Q: The target is an immunoglobulin domain-containing protein from the carp Cyprinus carpio carpio: MKCLNILKIMQLQLHLLIWCRAAETLTDHLTDLGQNVTINCDLDVKEVIWLLLKLLDPPVMILLSSTTSANFYFNKTFKQKYSVQSKHRLFINNVTLDDLGLYYCLTTDFPPKYSDCTRLHITELTEKSKNQHNGRLLSSYLLS

The starting design is a 64-residue minibinder: NLSPEEEGREERIRRLGRRIAAAADVAWEGVQAARSSGASDREIEALLLERPKYVADTLAANPD

Predicted complex (target, then binder):
């Protein structure tokens, strides 16, 4: 009984250590509204798709980045906000509240692989959002 | 005008995009269900961090 409980405690500690290492792979990218931002894709492949995860809105499929062929924008209006740099880096022009969230890239070949997430957020969001009294709930959730 | 090769490539990209979007929408529905069940903001963020894996696994299970 007690020896089995000790083994269960050790197994739980191993799961917590694994979970902590996975959480440490999340990259926090702190910025300010109106800045230009570049985020990395940690996948060394020919082709990736960039996605944005938002707390209150459906996921956004941004673009396909290729080292060998033309890039592809899933919405033509995204050309005004996003562009691709070397090594599939995503350039985000003039950050707004709508651009905040979790970004990742996904391979297009089989089997599919995904990158670590980059969390794009701002430090002053809570105070500036309250002072500007905008109703953007996404900003409040992303700060928590 | 796009060449036939360019048109074929764009159609393959759009088809892949629809498969990714379908998987991502299902994962999004799961996050919304957790929120409706009273999940905290911390729990929601943890679920969002699991979504890339879910999308990749779904695509692997349903090859084109």
């Amino acid at each position: 009984m007690k020896c089995l409980n000790i083994l269960k405690i050790m197994q739980l500690q191993l799961h917590l250590l694994i979970w902590c290492r996975a959480a440490e792979t999340l990259t926090d990218h702190l910025t300010d509204l109106g800045q230009n931002v570049t985020i990395n894709c940690d996948l060394d492949v020919k082709e990736v798709i960039w996605l944005l995860l938002k707390l209150l809105d459906p996921p956004v499929m941004i673009l396909l980045s290729s080292t060998t062929s033309a890039n592809f924008y899933f919405n033509k209006t995204f050309k005004q906000k996003y562009s691709v740099q070397s090594k599939h880096r995503l350039f985000i022009n003039n950050v707004t509240l709508d651009d905040l969230g979790l970004y990742y890239c996904l391979t297009t070949d089989f089997p599919p692989k995904y990158s670590d997430c980059t969390r794009l957020h701002i430090t002053e969001l809570t105070e500036k959002s309250k002072n500007q009294h905008n109703g953007r709930l996404l900003s409040s959730y992303l700060l928590s | 005008n796009l060449s036939p090769e360019e048109e074929g490539r764009e159609e393959r990209i759009r088809r892949l995009g629809r498969r990714i979007a379908a998987a991502a929408d299902v994962a999004w529905e799961g996050v919304q269900a957790a929120r409706s069940s009273g999940a905290s903001d911390r729990e929601i963020e943890a679920l969002l961090l699991e979504r890339p894996k879910y999308v990749a696994d779904t695509l692997a299970a349903n090859p084109d």

Where do they meet?

A: Two binder helices cover a largely hydrophobic set of strands and loops. The first lies along target Phe72, Met61 and the Leu55 to Pro59 loop, the second along target Leu102, Tyr114 and Pro112. All structures and binding effects here come from computation, not measurement. Each mutant is built on and compared with the baseline, the best design so far.

Q: What is the verdict on Trp28Arg/Glu45Gln/Leu49Trp/Leu59Phe?

A: Very unfavourable; predicted binding falls sharply, and no reliable pose emerges. Originally, Trp28 lies against target Leu55 through Pro59, Glu45 pairs with target Arg119, and both leucines make nonpolar contacts. Any of the changes could be responsible.

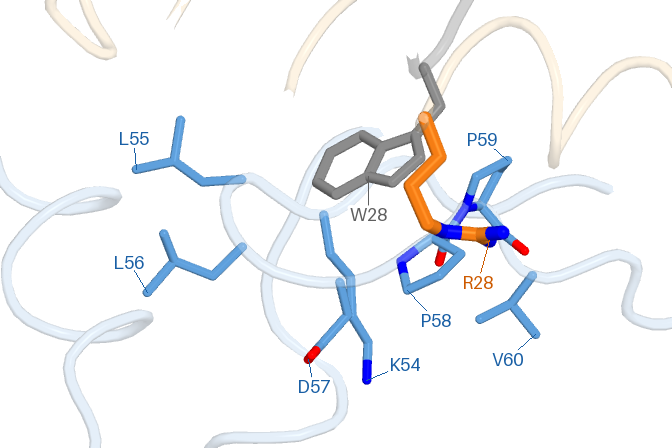
Trp28Arg beside target Lys54 to Val60, with the old side chain gray, the new one orange and target residues blue. Only one of the repeated predictions is pictured each time, with dashes for its possible hydrogen bonds; only those that persist from model to model count as bonds in the text.

Q: Does Lys53Glu strengthen the binder's hold?

A: No, modelled binding gets far weaker. Lys53 rests on target Tyr114, and with glutamate the binder cannot be placed confidently. The aromatic ring probably suits lysine's long, positive side chain better than a shorter acid.

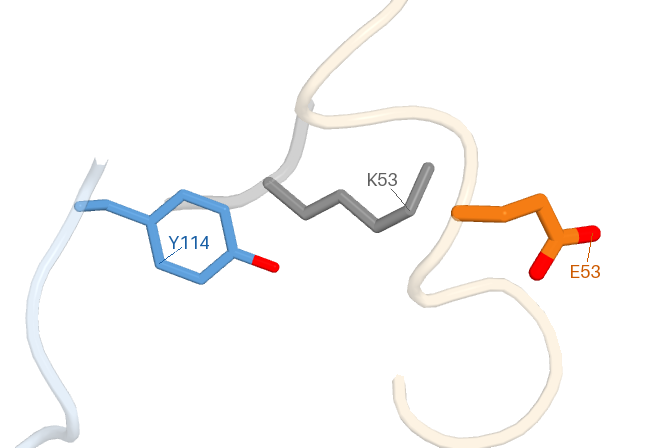
Lys53Glu beside target Tyr114.

Q: What does Gly17Asp/Arg35Tyr/Ile44Glu/Ala60Val do to the interaction?

A: It greatly loosens the predicted interaction, leaving no dependable pose. Gly17 grazes target Met61 and Phe74, Arg35 and Ile44 hold target Leu55, and Ala60 meets target Pro112. Putting two acids near hydrophobic residues is one plausible cost.

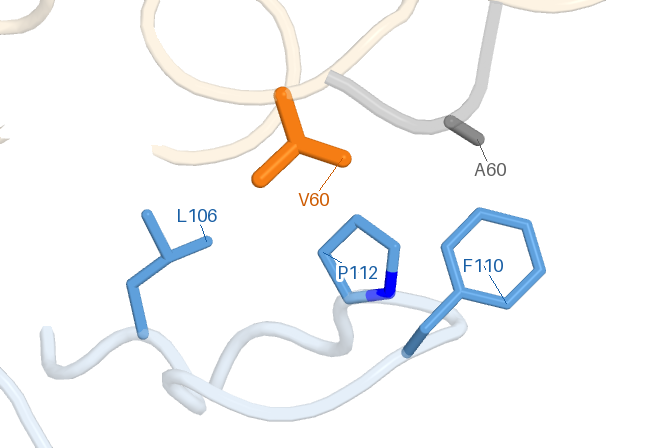
Ala60Val with target Leu106, Phe110 and Pro112.

Q: How would you judge Val55Ala?

A: Very unfavourable; computed binding drops steeply. Valine only brushes target Tyr104 and Leu106, but alanine loses both, and binder Trp28 leaves target Asp57, Pro58 and Pro59. Valine may help seat the two helices.

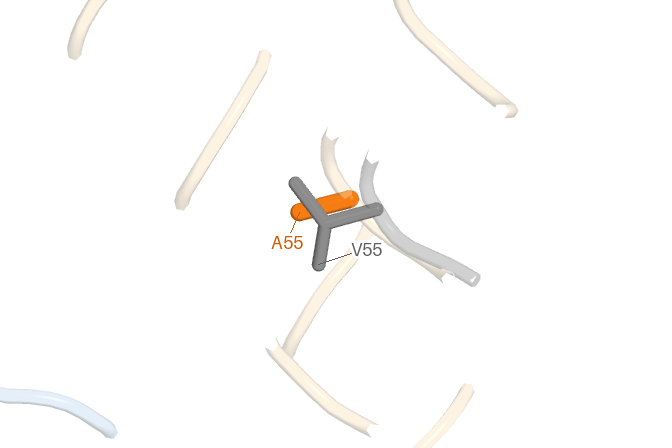
Val55Ala on the binder.

Q: Does Leu16Val/Trp28Asp/Leu48Glu/Ala60Gln improve binding?

A: No, it is predicted to be much weaker. Val16 loses target Ile49, Asp28 lets go of the target loop, and Glu48 only skims target Leu55 and Leu102. Gln60 gains target Phe110, apparently too little to offset the lost hydrophobic packing.

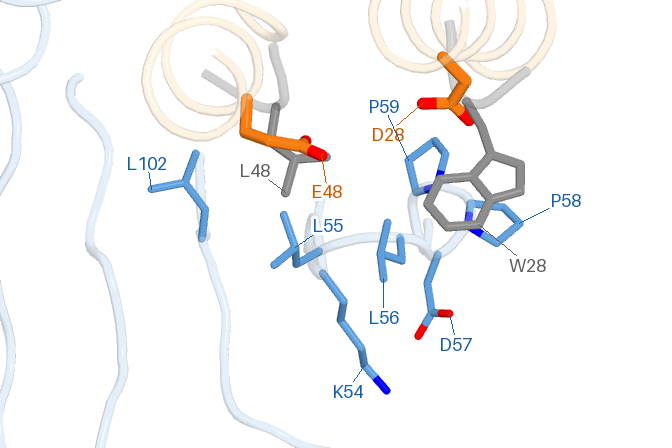
Trp28Asp/Leu48Glu with target Lys54 to Pro59 and Leu102.

Q: Say what Ile13Lys does to the interaction.

A: It loosens it severely in the model, with no trustworthy pose. Ile13 nestles among target Leu64, Phe72 and Phe74, a greasy patch that is unlikely to accommodate a charge.

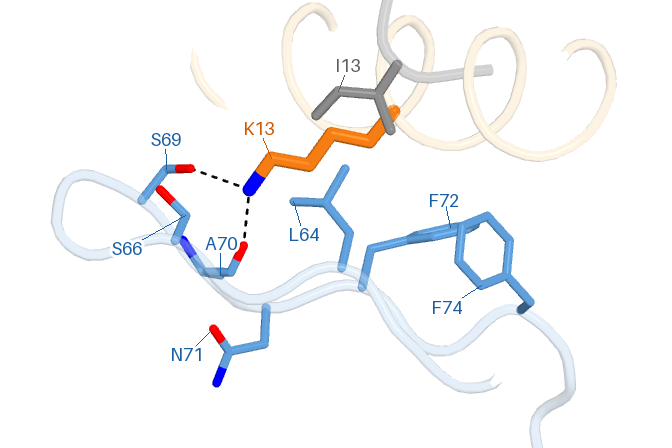
Ile13Lys with target Leu64, Phe72 and Phe74.

Q: What is your verdict on Arg9Tyr/Ile20His/Lys53Glu/Leu59Tyr?

A: Very unfavourable; expected binding plunges, and the binder's placement is uncertain. The changes remove the charge that pairs with target Glu47 and replace the isoleucine against target Met61 and Leu106. Lys53Glu is damaging alone, however, so the others cannot be judged.

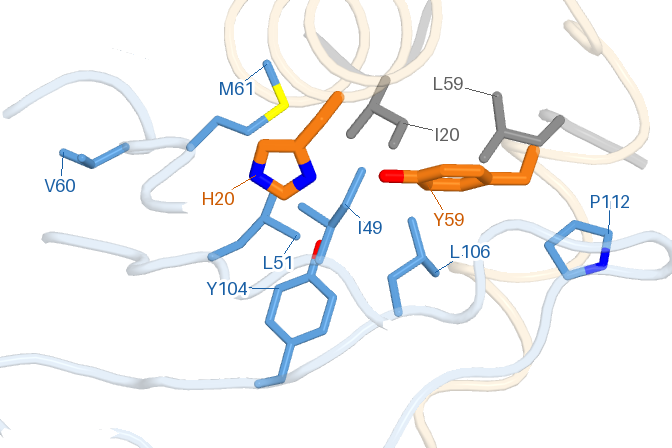
Ile20His/Leu59Tyr with target Met61, Leu106 and Pro112.

Q: Does Trp28His/Leu48Arg/Leu49Ile/Glu50Arg strengthen the hold?

A: No, predicted binding gets weaker. The binder shifts: His28 loses target Leu55 and Asp57, and Ile49 leaves target Leu26, Leu102 and Cys117. Arg48 hydrogen-bonds to the backbone of target Ser144 and Arg50 pairs with target Glu24, but these polar gains seem not to replace the packing.

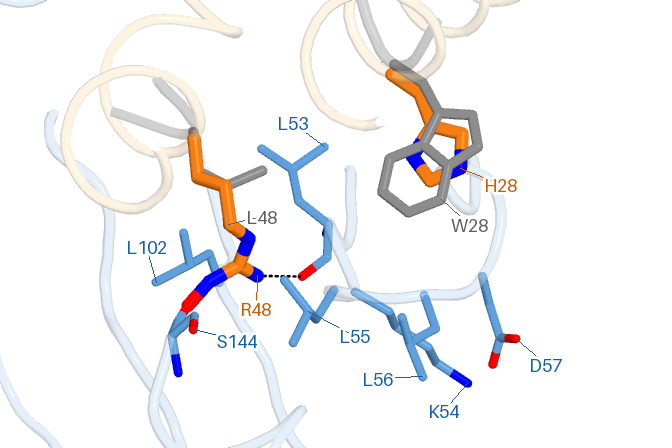
Trp28His/Leu48Arg with target Leu53 to Asp57, Leu102 and Ser144.

Q: What does Ala24Leu do to the interaction?

A: It tightens the predicted interaction and joins the baseline. Both side chains touch target Pro59, and the larger leucine probably fills the space beside that ring better. Elsewhere, binder Leu48 gains target Lys54, while binder Pro52 loses target Leu53.

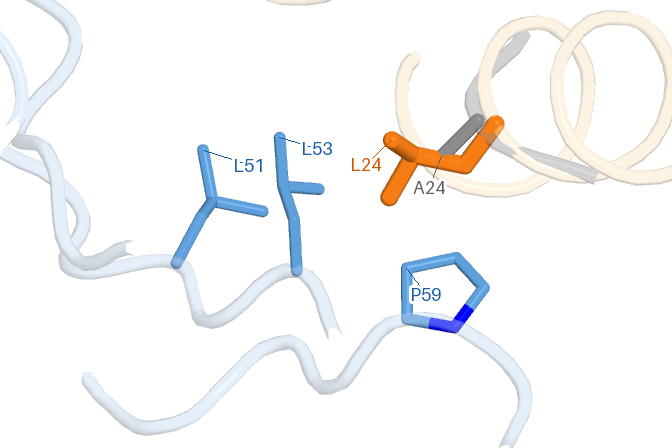
Ala24Leu with target Leu51, Leu53 and Pro59.

Q: How does Lys53Glu fare on this baseline?

A: Very unfavourably; computed binding again falls sharply, without a credible pose. Leu24 evidently cannot make up for replacing the lysine against target Tyr114.

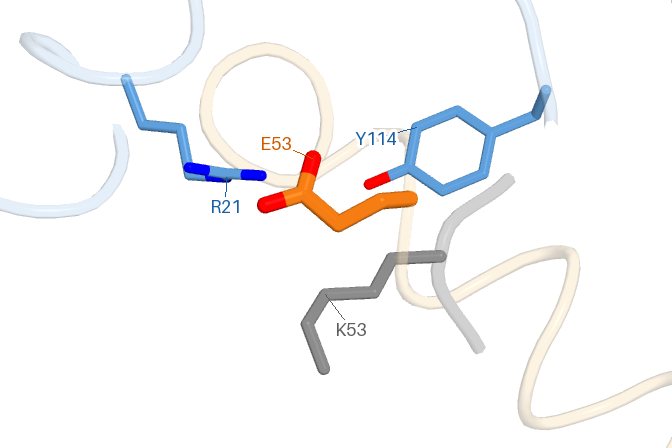
Lys53Glu with target Arg21 and Tyr114.

Q: Does Asn1Pro/Glu7Gln/Glu29Pro/Arg51Ile strengthen the hold?

A: Yes, it strengthens predicted binding, and all four changes enter the baseline. Arg51 only grazes target Leu53, whereas isoleucine settles against it, and binder Pro52 regains that contact. This hydrophobic match is a plausible cause, but it is not isolated. The other three positions make no lasting target contact, yet could affect the binder's shape.

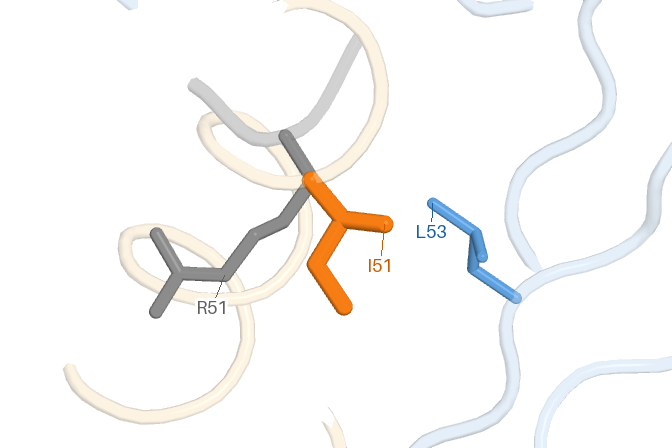
Arg51Ile beside target Leu53.

Q: Say what Arg9Tyr/Arg12Gln/Glu45Val/Leu48Tyr does.

A: It loosens the modelled interaction. Tyr9 trades a salt bridge with target Glu47 for a hydrogen bond, and Val45 gives up the bridge to target Arg119, meeting target His15, Leu16 and Trp19 instead. Tyr48 bonds to the backbone of target Lys54 but loses target Leu102. The two missing charge pairs may outweigh the gains.

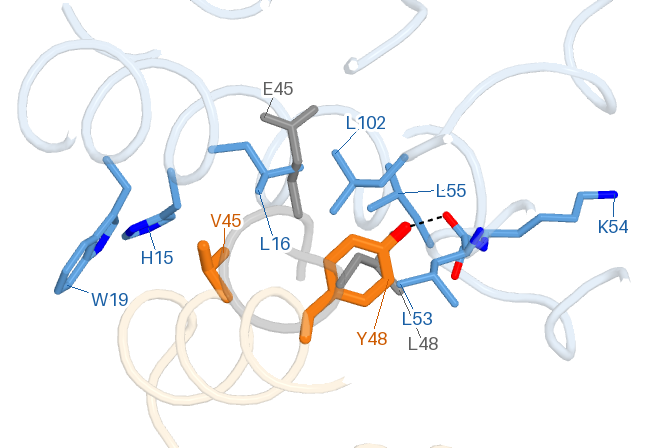
Leu48Tyr/Glu45Val with target His15, Trp19, Lys54, Leu55 and Leu102.

Q: What verdict would you give Trp28Leu/Arg42Glu/Glu50Lys/Leu59Phe?

A: Unfavourable; predicted binding goes down. Trp28 spans target Leu56 through Pro59, while leucine reaches only Pro59, suggesting that this loop suits a broad ring. Lys50 also forfeits the baseline's salt bridge to target Arg21, while Phe59 stays on target Pro112.

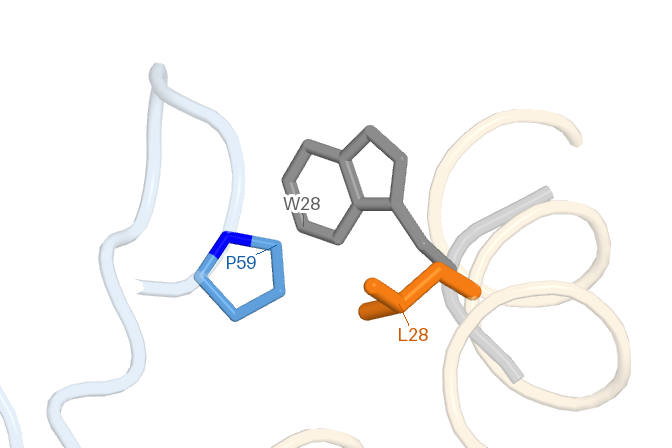
Trp28Leu beside target Pro59.

Q: Does Arg35His/Glu50Ile/Pro52Ser/Ala60Val improve the grip?

A: No, computed binding is far weaker, with no reliable pose. In the baseline, Arg35 hydrogen-bonds to the backbone of target Leu55, Glu50 pairs with target Arg21, and Pro52 sits among target Leu53, Tyr104 and Tyr114. Polar serine may suit that niche poorly, though no single change can be blamed.

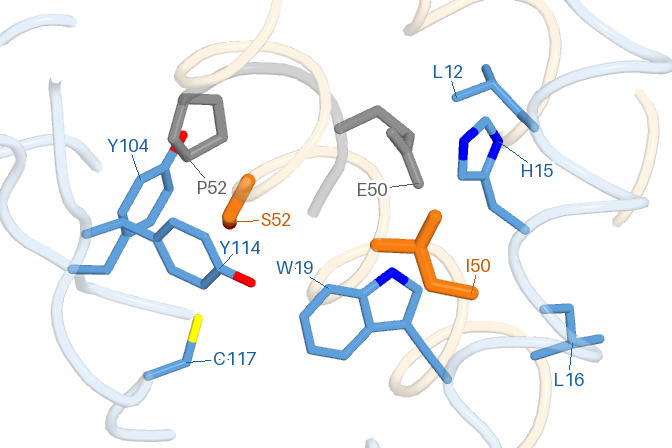
Pro52Ser/Glu50Ile with target Trp19, Tyr104, Tyr114 and Cys117.

Q: What does Leu59Met do to the interaction?

A: Nothing notable; the predicted interaction holds, and the baseline keeps leucine. Methionine touches target Pro112 more lightly, so close packing here seems dispensable.

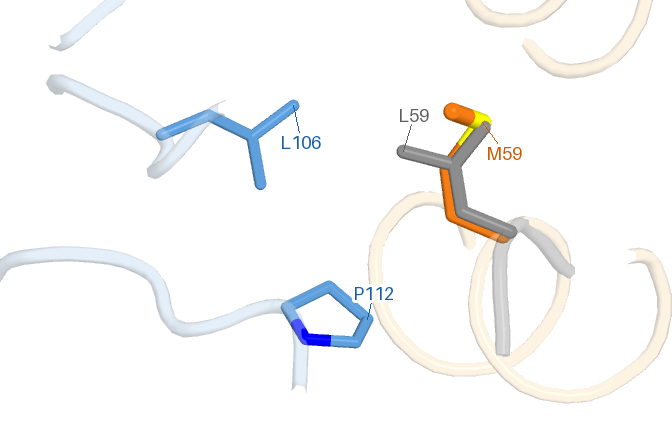
Leu59Met with target Leu106 and Pro112.

Q: How would you judge Ile20Gln/Arg42Asn/Leu49Val/Leu59Tyr?

A: Very unfavourable; modelled binding drops a long way. The binder shifts, and Val49 scarcely reaches target Ala22, Leu26, Leu102 and Cys117, which leucine covers. Gln20 puts a polar group by target Met61 and Leu106. Both could hurt, even though Tyr59 gains target Phe110.

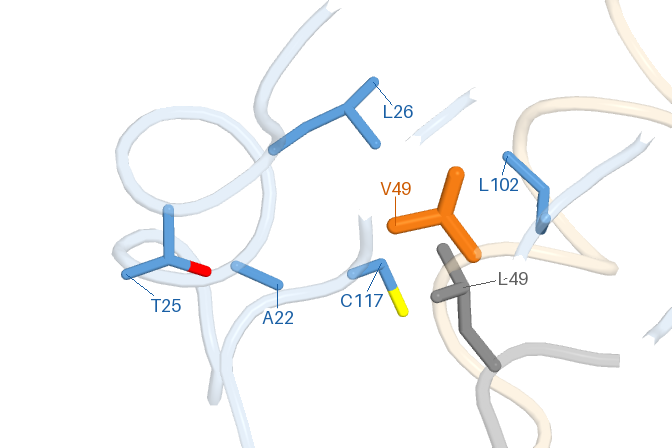
Leu49Val with target Ala22, Leu26, Leu102 and Cys117.

Q: Does Glu50Gln strengthen binding?

A: No, predicted binding stays roughly where it was, and the change is not kept. The salt bridge to target Arg21 disappears, as does binder Arg35's hydrogen bond to target Leu55, so neither looks essential.

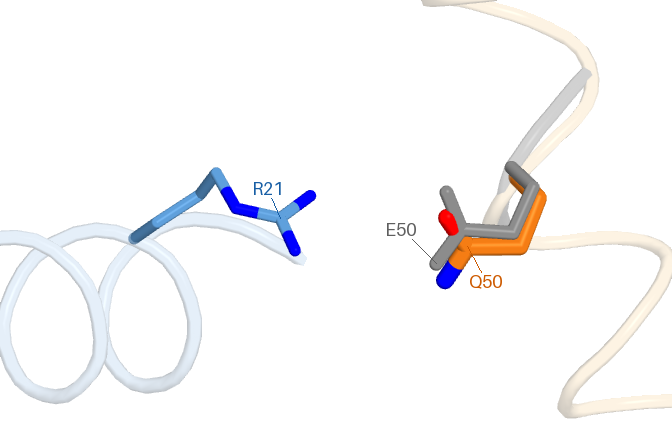
Glu50Gln beside target Arg21.

Q: Say what Arg42Glu/Glu50Gln/Ala56Val/Thr58Val does.

A: Little; the computed interaction holds, and the baseline stands. Val56 adds target Lys113 to its contacts with Pro112 and Tyr114, while Gln50 trades target Arg21 for Leu17. Neither Glu42 nor Val58 steadily touches the target.

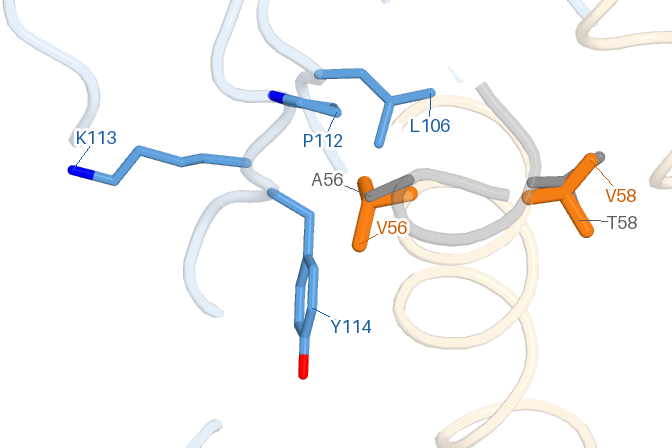
Ala56Val/Thr58Val with target Leu106, Pro112, Lys113 and Tyr114.

Q: Which design comes out best?

A: The one carrying Asn1Pro/Glu7Gln/Ala24Leu/Glu29Pro/Arg51Ile, which has a confidently modelled interface and is predicted to bind far better than the start: PLSPEEQGREERIRRLGRRIAAALDVAWPGVQAARSSGASDREIEALLLEIPKYVADTLAANPD

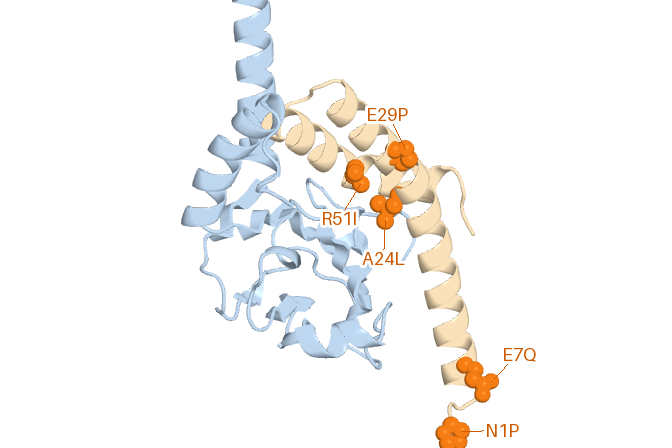
The final complex, with the target pale blue, the binder pale orange and the changed side chains as orange spheres.

Q: What does this target want from a binder?

A: The predictions favour hydrophobic coverage from both helices. On the first, that means Ile13 against target Phe72 and Phe74, and leucine over alanine at position 24, beside target Pro59. On the second, they favour Lys53 against target Tyr114 and valine over alanine at position 55. Single changes support each of these.

Evidence from combined changes is less direct. It points to a broad aromatic at binder position 28, nonpolar side chains at 20, 48, 49, 51 and 52, and salt bridges from Arg9 and Glu45 to target Glu47 and Arg119. Binder positions 50, 56 and 59 appear to tolerate modest changes.

The predictions argue against an acid at binder position 53, charges on the hydrophobic face, and shrinking the side chains that cover it. New contacts at the edges do not appear to repay lost central packing.